# Replacements in an antibody Fv modelled against a NusG-like domain

Target, a NusG-like N-terminal domain-containing protein from Alphaproteobacteria (possibly a single domain of it): MVVSSDTSKWYVVHCHSGFEKKVADAIMDEAKKVELEDFINEVSVPTQAVVEVRRGVRVNSEKKFFPGYVLVKMVMNDDTWHLVRDIPKVSNF

Starting Fv: VH: QVQLVQSGAEVKKPGSSVKVSCKASGYTFTDDNINWVRQAPGQGLEWMGWIDPDDGTAYYNPKFKGRVTITADKSTSTAYMELSSLRSEDTAVYYCARDDFYGGGVYWGQGTTVTVSS VL: DIVMTQSPDSLAVSLGERATINCRSSQSLGGDFAPLSLEWYQQKPGQPPKLLIYKLSNRASGVPDRFSGSGSGTDFTLTISSLQAEDVAVYYCFHLGVDTYTFGGGTKVEIK

Structure prediction before any mutation:
């Protein structure tokens, strides 16, 4: 393994609309299966919480959904690149 | 085996609404999105939107500008597409389709003919 | 929104000859990857569409080897290497976008 100088960075993975959660789960599952967990640190489906304040108390609001976006914190190399590229419904990296 | 069975043909007047059903079987209904696609007579295919039946999240083609509502009922494994304020140009065959995450397979319903005439 | 433009609108090909169907996107579909968001559908009269090609060039289950897909950037091609009688249909390209999905206008293939 030759990754001691490499750093993890955030990458945007584009997928077909509606598959964001499945793509995120599949990236992590495949990384575990092929022993690349150390190089794929975090996968996130971006949302934005909308918070209201009523009578000085925060109340929960609905999260906004960003179709087609999956965020991956990983070390970029040939193995991690192919892992993500081969996930079903991934359209771009 | 995956099957999507749609409700029967409908004849509607302009300004009314139609609700087409799509009953799924042969897979876990909440595992995959249901898409709706329509095709006017002699015309091409037009994507209308999808729904995630697991959490009810739906996403729509902006061309329908809030006239379309897509829903799902987990207890009956059935997706619905409702189109409101019908016009004659909404006359079409309406399809539901399931896109399998892992495979190169897309499974289509048989289609529902909706005719909008005065 | 991305527009998918197919050509020709119709195509007549002799049995056993090559049929070539083109699809052009209004924007490049690929970054550093081949455009993995492009599919091809076949539709016969009175039937729902049937997936032929996904991820640009992968044949769906049960699709004969004579069907192949290729392309890059904005230009994509479905090729039927040796047309058979059962291939008479309308063919659609389809882009699975990050927000919306878009069909091409269709290409009708007939026997000459």
């Amino acid at each position: 393994m030759v990754v001691s100088s490499d750093t993890s960075k955030w990458y945007v993975v584009h997928c077909h609309s509606g598959f964001e959660k499945k793509v995120a789960d599949a990236i992590m599952d495949e990384a575990k299966k092929v022993e690349l967990e150390d190089f794929i640190n975090e996968v996130s489906v971006p949302t934005q919480a909308v918070v209201e304040v009523r009578r000085g108390v925060r109340v929960n609001s609905e999260k906004k959904f960003f179709p087609g976006y999956v965020l991956v914190k990983m070390v970029m190399n040939d193995d991690t690149w192919h892992l993500v590229r081969d996930i079903p419904k991934v359209s771009n990296f | 085996q995956v099957q999507l069975v749609q409700s029967g043909a409908e004849v509607k007047k302009p300004g009314s609404s139609v609700k087409v059903s799509c009953k799924a079987s042969g897979y876990t209904f909440t595992d995959d999105n249901i898409n709706w696609v329509r095709q006017a007579p002699g015309q091409g295919l037009e994507w209308m939107g999808w729904i995630d039946p697991d959490d009810g999240t739906a996403y729509y083609n902006p061309k329908f500008k809030g006239r379309v509502t897509i829903t799902a009922d987990k207890s009956t494994s059935t997706a619905y597409m409702e189109l409101s304020s019908l016009r004659s140009e909404d006359t079409a065959v309406y399809y539901c389709a399931r896109d399998d995450f892992y495979g190169g397979g897309v499974y289509w319903g048989q289609g529902t003919t909706v005719t909008v005439s005065s | 929104d991305i527009v998918m433009t197919q050509s020709p609108d119709s195509l007549a090909v002799s049995l056993g000859e090559r049929a070539t169907i083109n699809c052009r996107s209004s924007q490049s579909l690929g970054g550093d990857f081949a455009p993995l968001s492009l599919e091809w559908y076949q539709q016969k009269p009175g039937q729902p569409p049937k997936l032929l090609i996904y991820k640009l060039s992968n044949r769906a289950s049960g699709v004969p080897d004579r069907f192949s897909g290729s392309g890059s950037g904005t230009d994509f091609t479905l090729t039927i290497s040796s047309l058979q009688a059962e291939d008479v249909a309308v063919y659609y390209c389809f882009h699975l976008g990050v927000d919306t999905y878009t069909f091409g206008g269709g290409t009708k293939v007939e026997i000459k």

The site centred on the target's His16–Phe19 loop, the adjoining helix and the Pro88–Ser91 loop. Initially, the light chain met target His16, Ser17 and the surface around Arg85, while the heavy chain covered target Phe19 and formed salt bridges with Lys21 and Lys89.

All structures and changes in binding here were computed, not measured. Numbering is sequential along each chain, and residues marked heavy or light belong to the antibody. The baseline was the best design so far, initially the starting Fv.

## 1. Light position 31

Light Gly31→Phe left predicted binding about the same. This CDR-L1 glycine had no lasting target contact. The new ring rested against target Asn92, and heavy Asp32 gained a salt bridge to target Lys22, but the added contacts brought no net benefit. The baseline stayed.

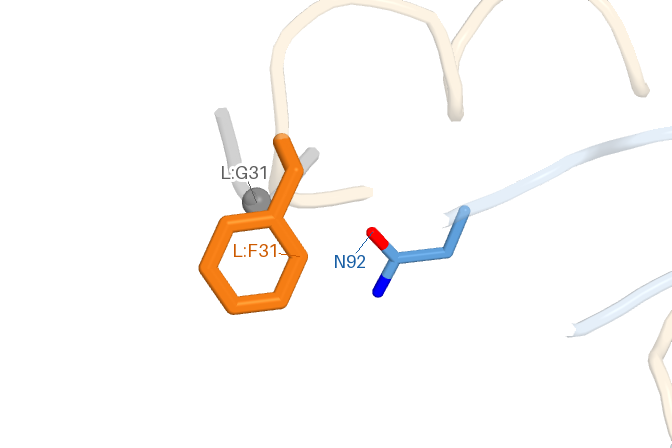
Light Gly31→Phe beside target Asn92, with the old side chain gray, the new one orange and target residues blue. Dashes in these pictures mark polar contacts in a single prediction; some don't hold up in repeat predictions, and the text doesn't count them.

## 2. Heavy 33 and 99, light 99

Heavy Asn33→Ser + heavy Asp99→Arg + light Asp99→Glu ranked far worse and was dropped. Heavy Asn33 had hydrogen-bonded to the target Gly18 backbone, heavy Asp99 had touched Phe19 and paired with Lys89, and light Asp99 had contacted Ser17 and Pro67. The mutant could not be placed reliably, and no single replacement could be blamed.

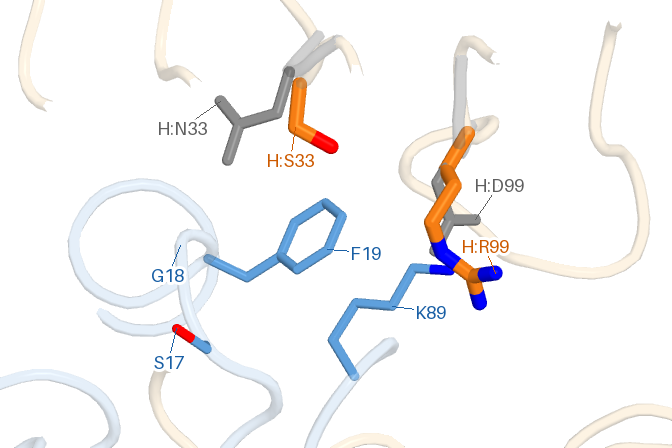
Heavy Asp99→Arg + heavy Asn33→Ser, overlaid on the earlier pose, with target Ser17, Gly18, Phe19 and Lys89.

## 3. Heavy position 100

Predicted binding was stronger with heavy Asp100→Glu, which became the baseline. Both residues made a backbone hydrogen bond from CDR-H3 to target Lys89, so the local contacts did not explain the gain. Elsewhere, light Ser37 acquired a hydrogen bond to target His16, perhaps through a small adjustment of the loops.

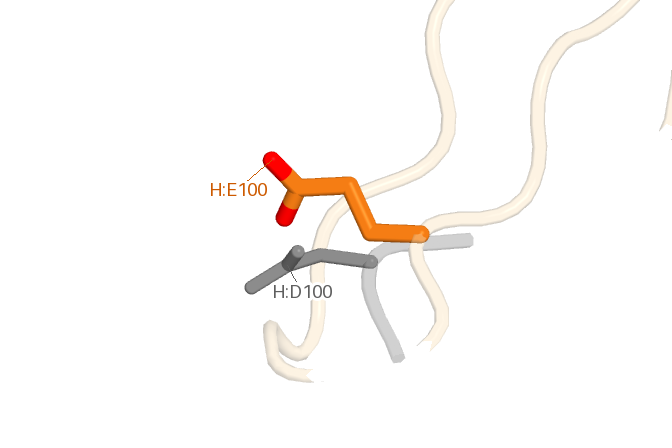
Heavy Asp100→Glu, with no target residue near enough to draw.

## 4. Heavy 50 and 99, light 32

Computed binding went up with heavy Trp50→Ser + heavy Asp99→Arg + light Asp32→Gly, and all were carried forward. The CDR-H2 serine gave up tryptophan's contacts with target Ser17 and Gly18. Heavy Arg99 still touched target Phe19 but lacked the Lys89 salt bridge, and light 32 only grazed target Asn92 either way.

Meanwhile, heavy Thr30 gained a backbone hydrogen bond to target Lys22 and heavy Asn33 reached Phe19, although heavy Asp55 lost its Lys21 salt bridge and heavy Asp54 approached the like-charged Asp25. Removing the bulky ring may have let the heavy chain settle differently, but no replacement was isolated.

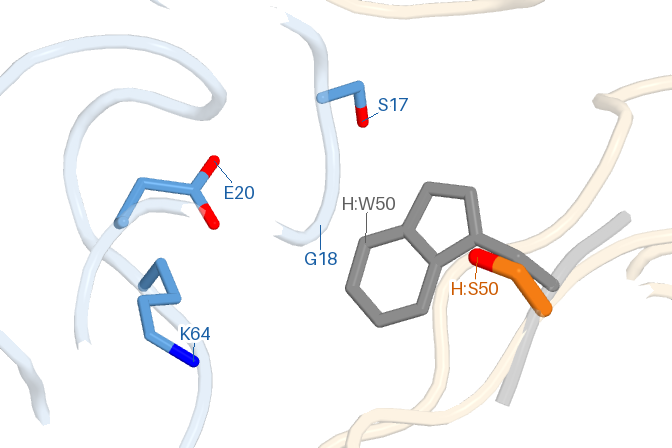
Heavy Trp50→Ser with target Ser17, Gly18, Glu20 and Lys64.

## 5. Heavy 99 and 100

Heavy Arg99→Asp + heavy Glu100→Asp was computed to be strongly unfavorable and was discarded. Restoring these original residues recovered the salt bridge to target Lys89 but lost heavy Thr30's bond to target Lys22 and heavy Asp55's contact with Lys21. An extra ion pair evidently did not guarantee a better fit. Mutant 3 suggested that losing Glu100 contributed.

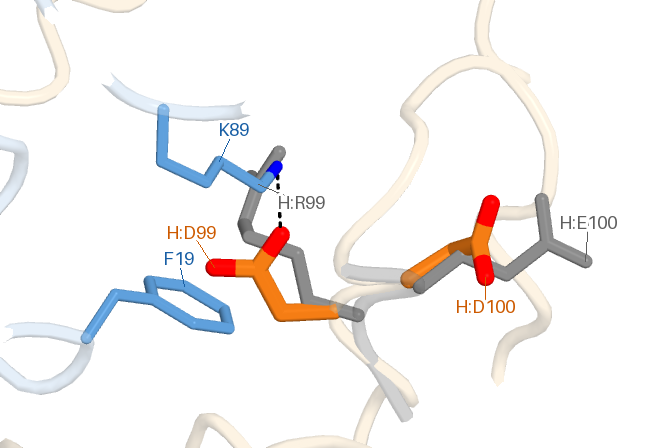
Heavy Arg99→Asp + heavy Glu100→Asp with target Phe19 and Lys89.

## 6. Light position 99

Light Asp99→Glu made no appreciable difference to predicted binding, and the baseline stayed. The CDR-L3 backbone hydrogen bond to target Ser17 survived, as suits a contact that depends little on side-chain length. An outlying salt bridge from heavy Glu82 to target Arg55 disappeared without evident cost.

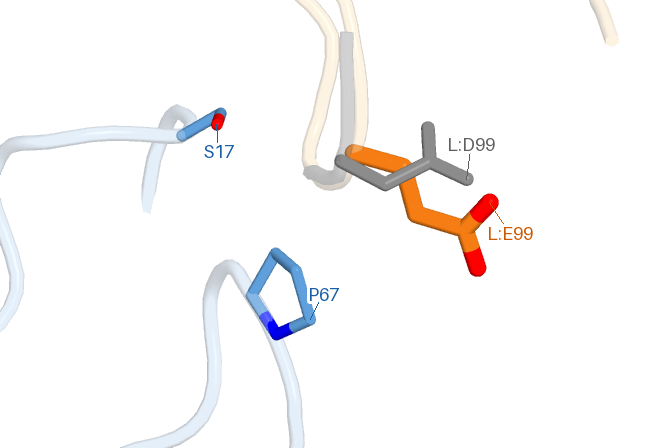
Light Asp99→Glu with target Ser17 and Pro67.

## 7. Heavy 33 and 54, light 33

Heavy Asn33→Asp + heavy Asp54→Gly + light Phe33→Gln was expected to hurt badly and was not kept. No dependable pose emerged. Aspartate lacks the amide donor that probably bonded to the target Gly18 backbone. Glycine removed a salt bridge to target Lys21, along with the proximity to Asp25, and glutamine replaced a ring lying against Trp81, Arg85 and Phe93. Any of these could have mattered.

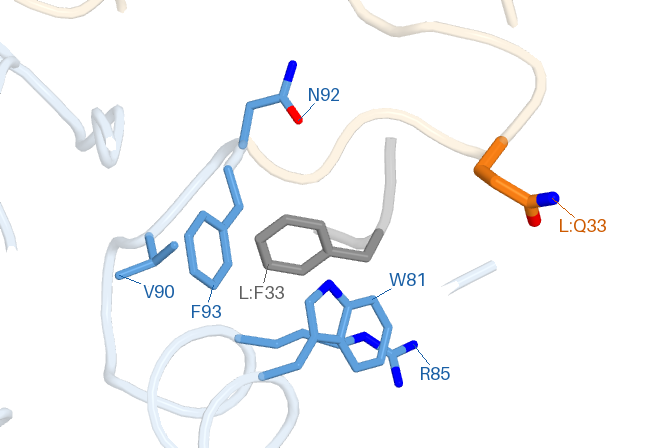
Light Phe33→Gln, overlaid on the earlier pose, with target Trp81, Arg85, Val90, Asn92 and Phe93.

## 8. Heavy 33, light 31

Predicted binding was much weaker with heavy Asn33→Ser + light Gly31→Glu, so the baseline stood. The shorter serine still touched target Phe19 but lost the Gly18 hydrogen bond, and light Gly97 lost its backbone pairing with target Ser17. Light 31 made no persistent contact as either residue. Heavy Asn33, also replaced in mutants 2 and 7, seemed the likelier loss.

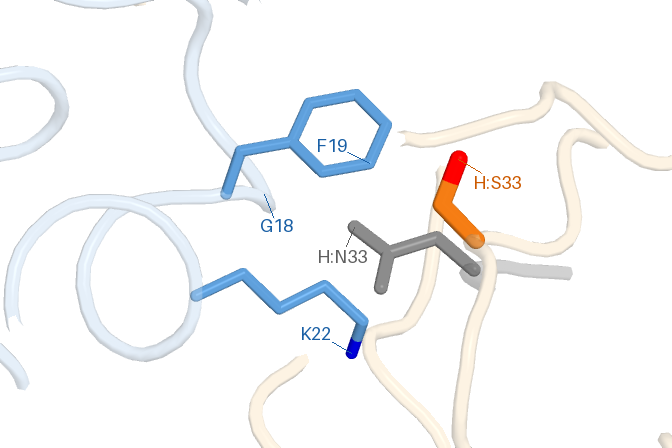
Heavy Asn33→Ser with target Gly18, Phe19 and Lys22.

## 9. Heavy 32, light 37 and 98

Heavy Asp32→Gln + light Ser37→Thr + light Val98→His ranked far below the baseline and was set aside. Heavy Asp32 had only brushed target Lys22, whereas light Ser37 had hydrogen-bonded to His16 and light Val98 had fitted against Gly68 and Tyr69. Larger light-chain residues may have crowded those spots, but the mutant's placement was too uncertain to tell.

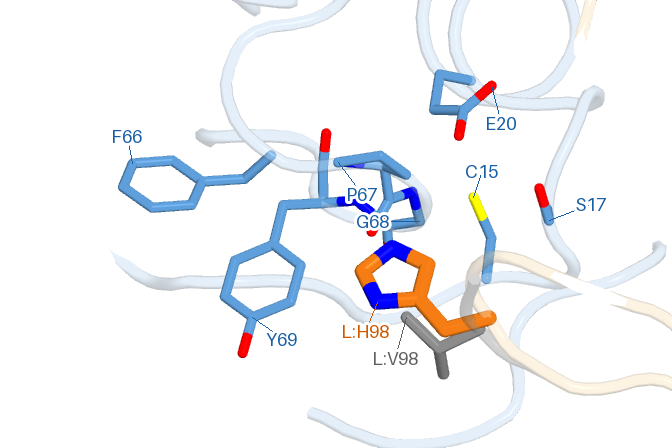
Light Val98→His, overlaid on the earlier pose, near target Ser17, Pro67, Gly68 and Tyr69.

## 10. Heavy 59, light 101

Computed binding fell sharply with heavy Tyr59→Phe + light Tyr101→Asn, and neither was retained. Heavy Tyr59 had hydrogen-bonded to target Glu20 and Lys64, which phenylalanine's side chain cannot do. Light Tyr101 had lain against target Ser17 and bonded to its backbone, probably beyond asparagine's reach. With no trustworthy pose, these explanations remained tentative.

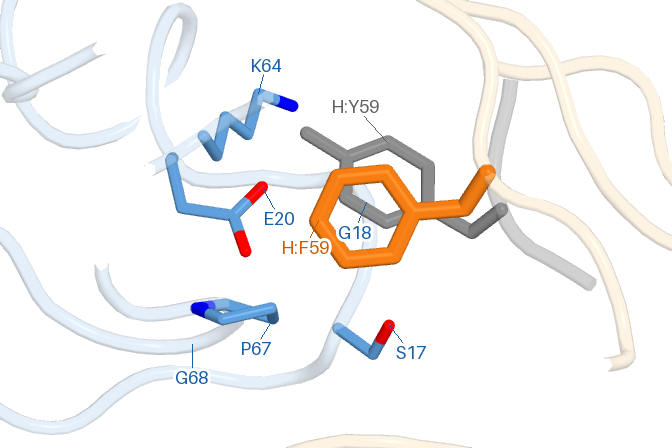
Heavy Tyr59→Phe near target Gly18, Glu20 and Lys64.

## 11. Heavy 99, light 37

Heavy Arg99→Lys + light Ser37→Thr was computed to be highly unfavorable, leaving the baseline in place. The complex could not be modelled with confidence. Lysine kept the charge but lacked arginine's flat guanidinium group, which may suit target Phe19. Threonine added a methyl group beside target His16, as in mutant 9. Neither was tested alone.

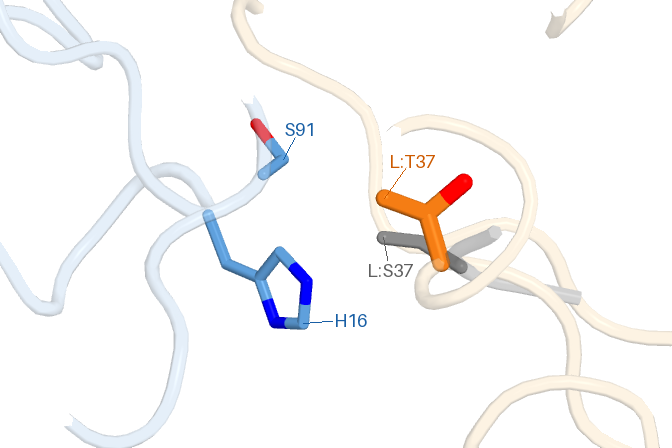
Light Ser37→Thr with target His16 and Ser91.

## 12. Light 32 and 101

Predicted binding was weaker with light Gly32→Thr + light Tyr101→Leu, and the mutant was dropped. Light 32 lost only a glancing contact with target Asn92. Leucine scarcely reached target Ser17 and could not replace tyrosine's hydrogen bond, while light Asp99 also lost its Ser17 bond. Together with mutant 10, this suggested that tyrosine's length and hydroxyl both mattered.

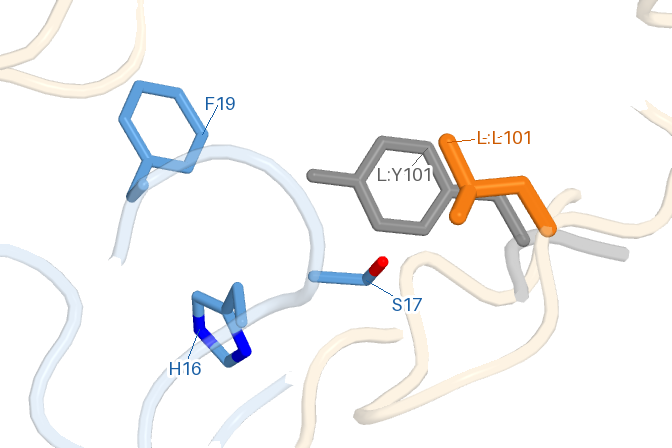
Light Tyr101→Leu with target His16, Ser17 and Phe19.

## 13. Heavy position 101

Heavy Phe101→Glu ranked far worse, gave no credible pose and was rejected. The CDR-H3 ring had nestled among target Phe19, Val23, Ala26, Pro88, Lys22 and Lys89. Despite the nearby lysines, a carboxylate was probably a poor substitute: it offered less nonpolar surface and would be costly to bury. Here a single replacement accounted for the result.

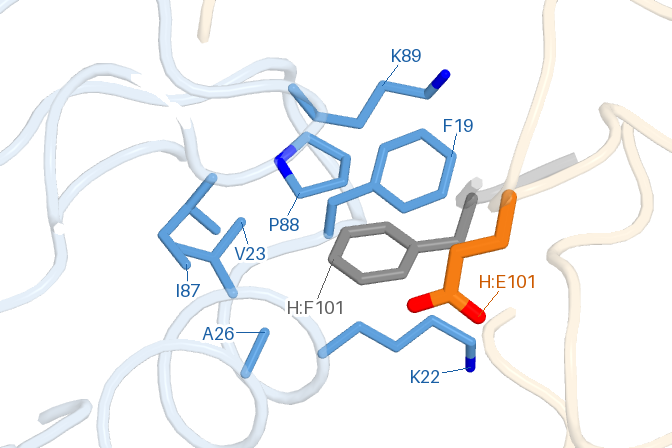
Heavy Phe101→Glu, overlaid on the earlier pose, among target Phe19, Lys22, Val23, Ala26, Pro88 and Lys89.

## 14. Light 32 and 33

Light Gly32→Asp + light Phe33→Lys was expected to help, and the pair entered the baseline. The restored aspartate formed a salt bridge with target Arg85. Lysine gave up the ring's contacts with target Trp81 and Phe93, but hydrogen-bonded to the backbone of Arg85 and Val90 and lay along Arg85 and Ser91. The replacements may have cooperated, since Asp32 had lacked this salt bridge when next to Phe33.

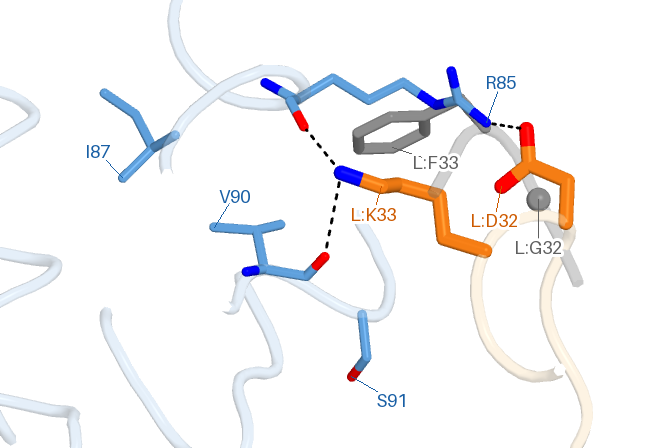
Light Phe33→Lys + light Gly32→Asp, with the old binder overlaid on the new pose, near target Arg85, Ile87, Val90 and Ser91.

## 15. Heavy 104, light 100

Computed binding rose with heavy Gly104→Ser + light Thr100→Ile, and both were kept. Heavy 104 went from no stable contact to brushing target Lys89, while light 100 skimmed target Ser17 before and after. Light Ser37 regained its bond to target His16, and heavy Phe101 lost a backbone bond to Lys89. These contacts did not clearly explain the gain.

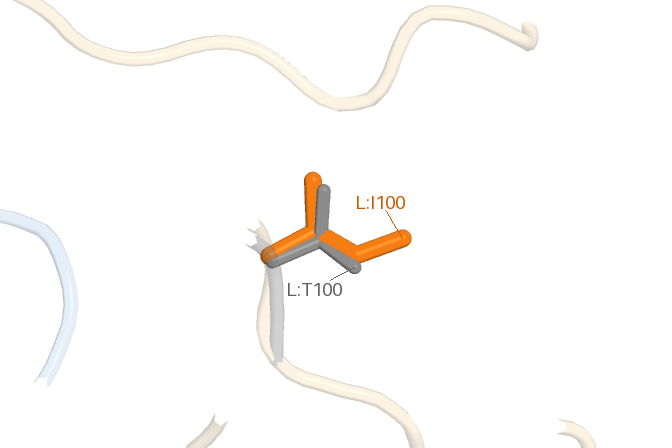
Light Thr100→Ile, with no target residue within drawing distance.

## 16. Light position 96

Light Leu96→Lys made predicted binding much weaker and was discarded. Lysine kept leucine's contact with target His16 and added a hydrogen bond, but the pose shifted. Light Ser37 lost its own His16 bond, heavy Asn33 left target Phe19, and heavy Tyr59 no longer rested against Glu20. The long, charged side chain apparently gained a bond at the expense of the wider fit.

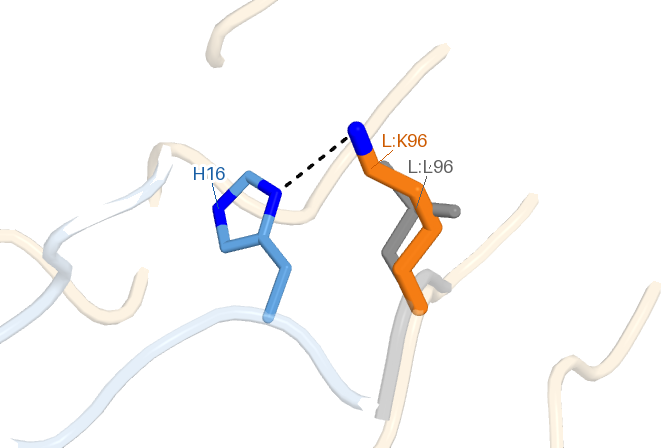
Light Leu96→Lys at target His16, with the old binder overlaid on the new pose.

## The final design and what the target wants

Mutant 15 was the best overall: VH: QVQLVQSGAEVKKPGSSVKVSCKASGYTFTDDNINWVRQAPGQGLEWMGSIDPDDGTAYYNPKFKGRVTITADKSTSTAYMELSSLRSEDTAVYYCARREFYGSGVYWGQGTTVTVSS VL: DIVMTQSPDSLAVSLGERATINCRSSQSLGGDKAPLSLEWYQQKPGQPPKLLIYKLSNRASGVPDRFSGSGSGTDFTLTISSLQAEDVAVYYCFHLGVDIYTFGGGTKVEIK

It ranked far better than the start in predicted binding, and its interface was modelled with confidence. It carried heavy Trp50→Ser + heavy Asp99→Arg + heavy Asp100→Glu + heavy Gly104→Ser + light Phe33→Lys + light Thr100→Ile. Light 32 had returned to aspartate.

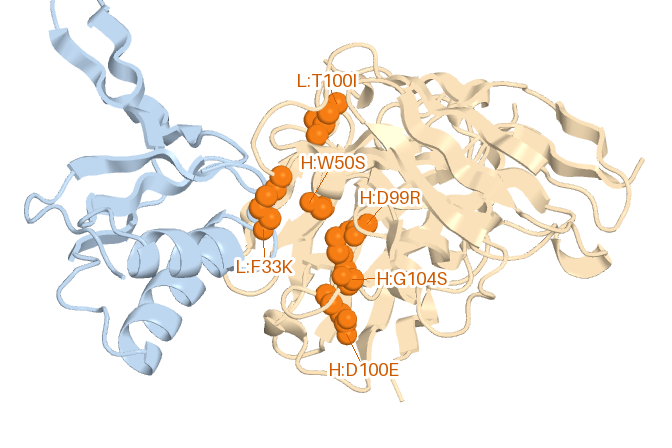
The final complex, with the target pale blue, the binder pale orange and side chains differing from the start as orange spheres.

The predictions favored an aromatic residue at heavy 101, among target Phe19, Val23 and Pro88, and a nonpolar leucine at light 96, against target His16. The charged replacement tried at each position was strongly disfavored. Glutamate was preferred to aspartate at heavy 100, for reasons the contacts left unclear.

Evidence from combined replacements also favored well-placed hydrogen bonding: heavy Asn33 to target Gly18, light Tyr101 to Ser17, light Ser37 to His16 and heavy Tyr59 to Glu20. Beside target Arg85, the predictions favored an acid at light 32 paired with a lysine at light 33 that could reach the target backbone. Heavy Arg99 against target Phe19 succeeded alongside a small residue at heavy 50.

Overall, the predictions argued against shortening those hydrogen-bonding side chains, stripping their donors, crowding target His16, or adding a salt bridge or hydrogen bond that unsettled the surrounding contacts.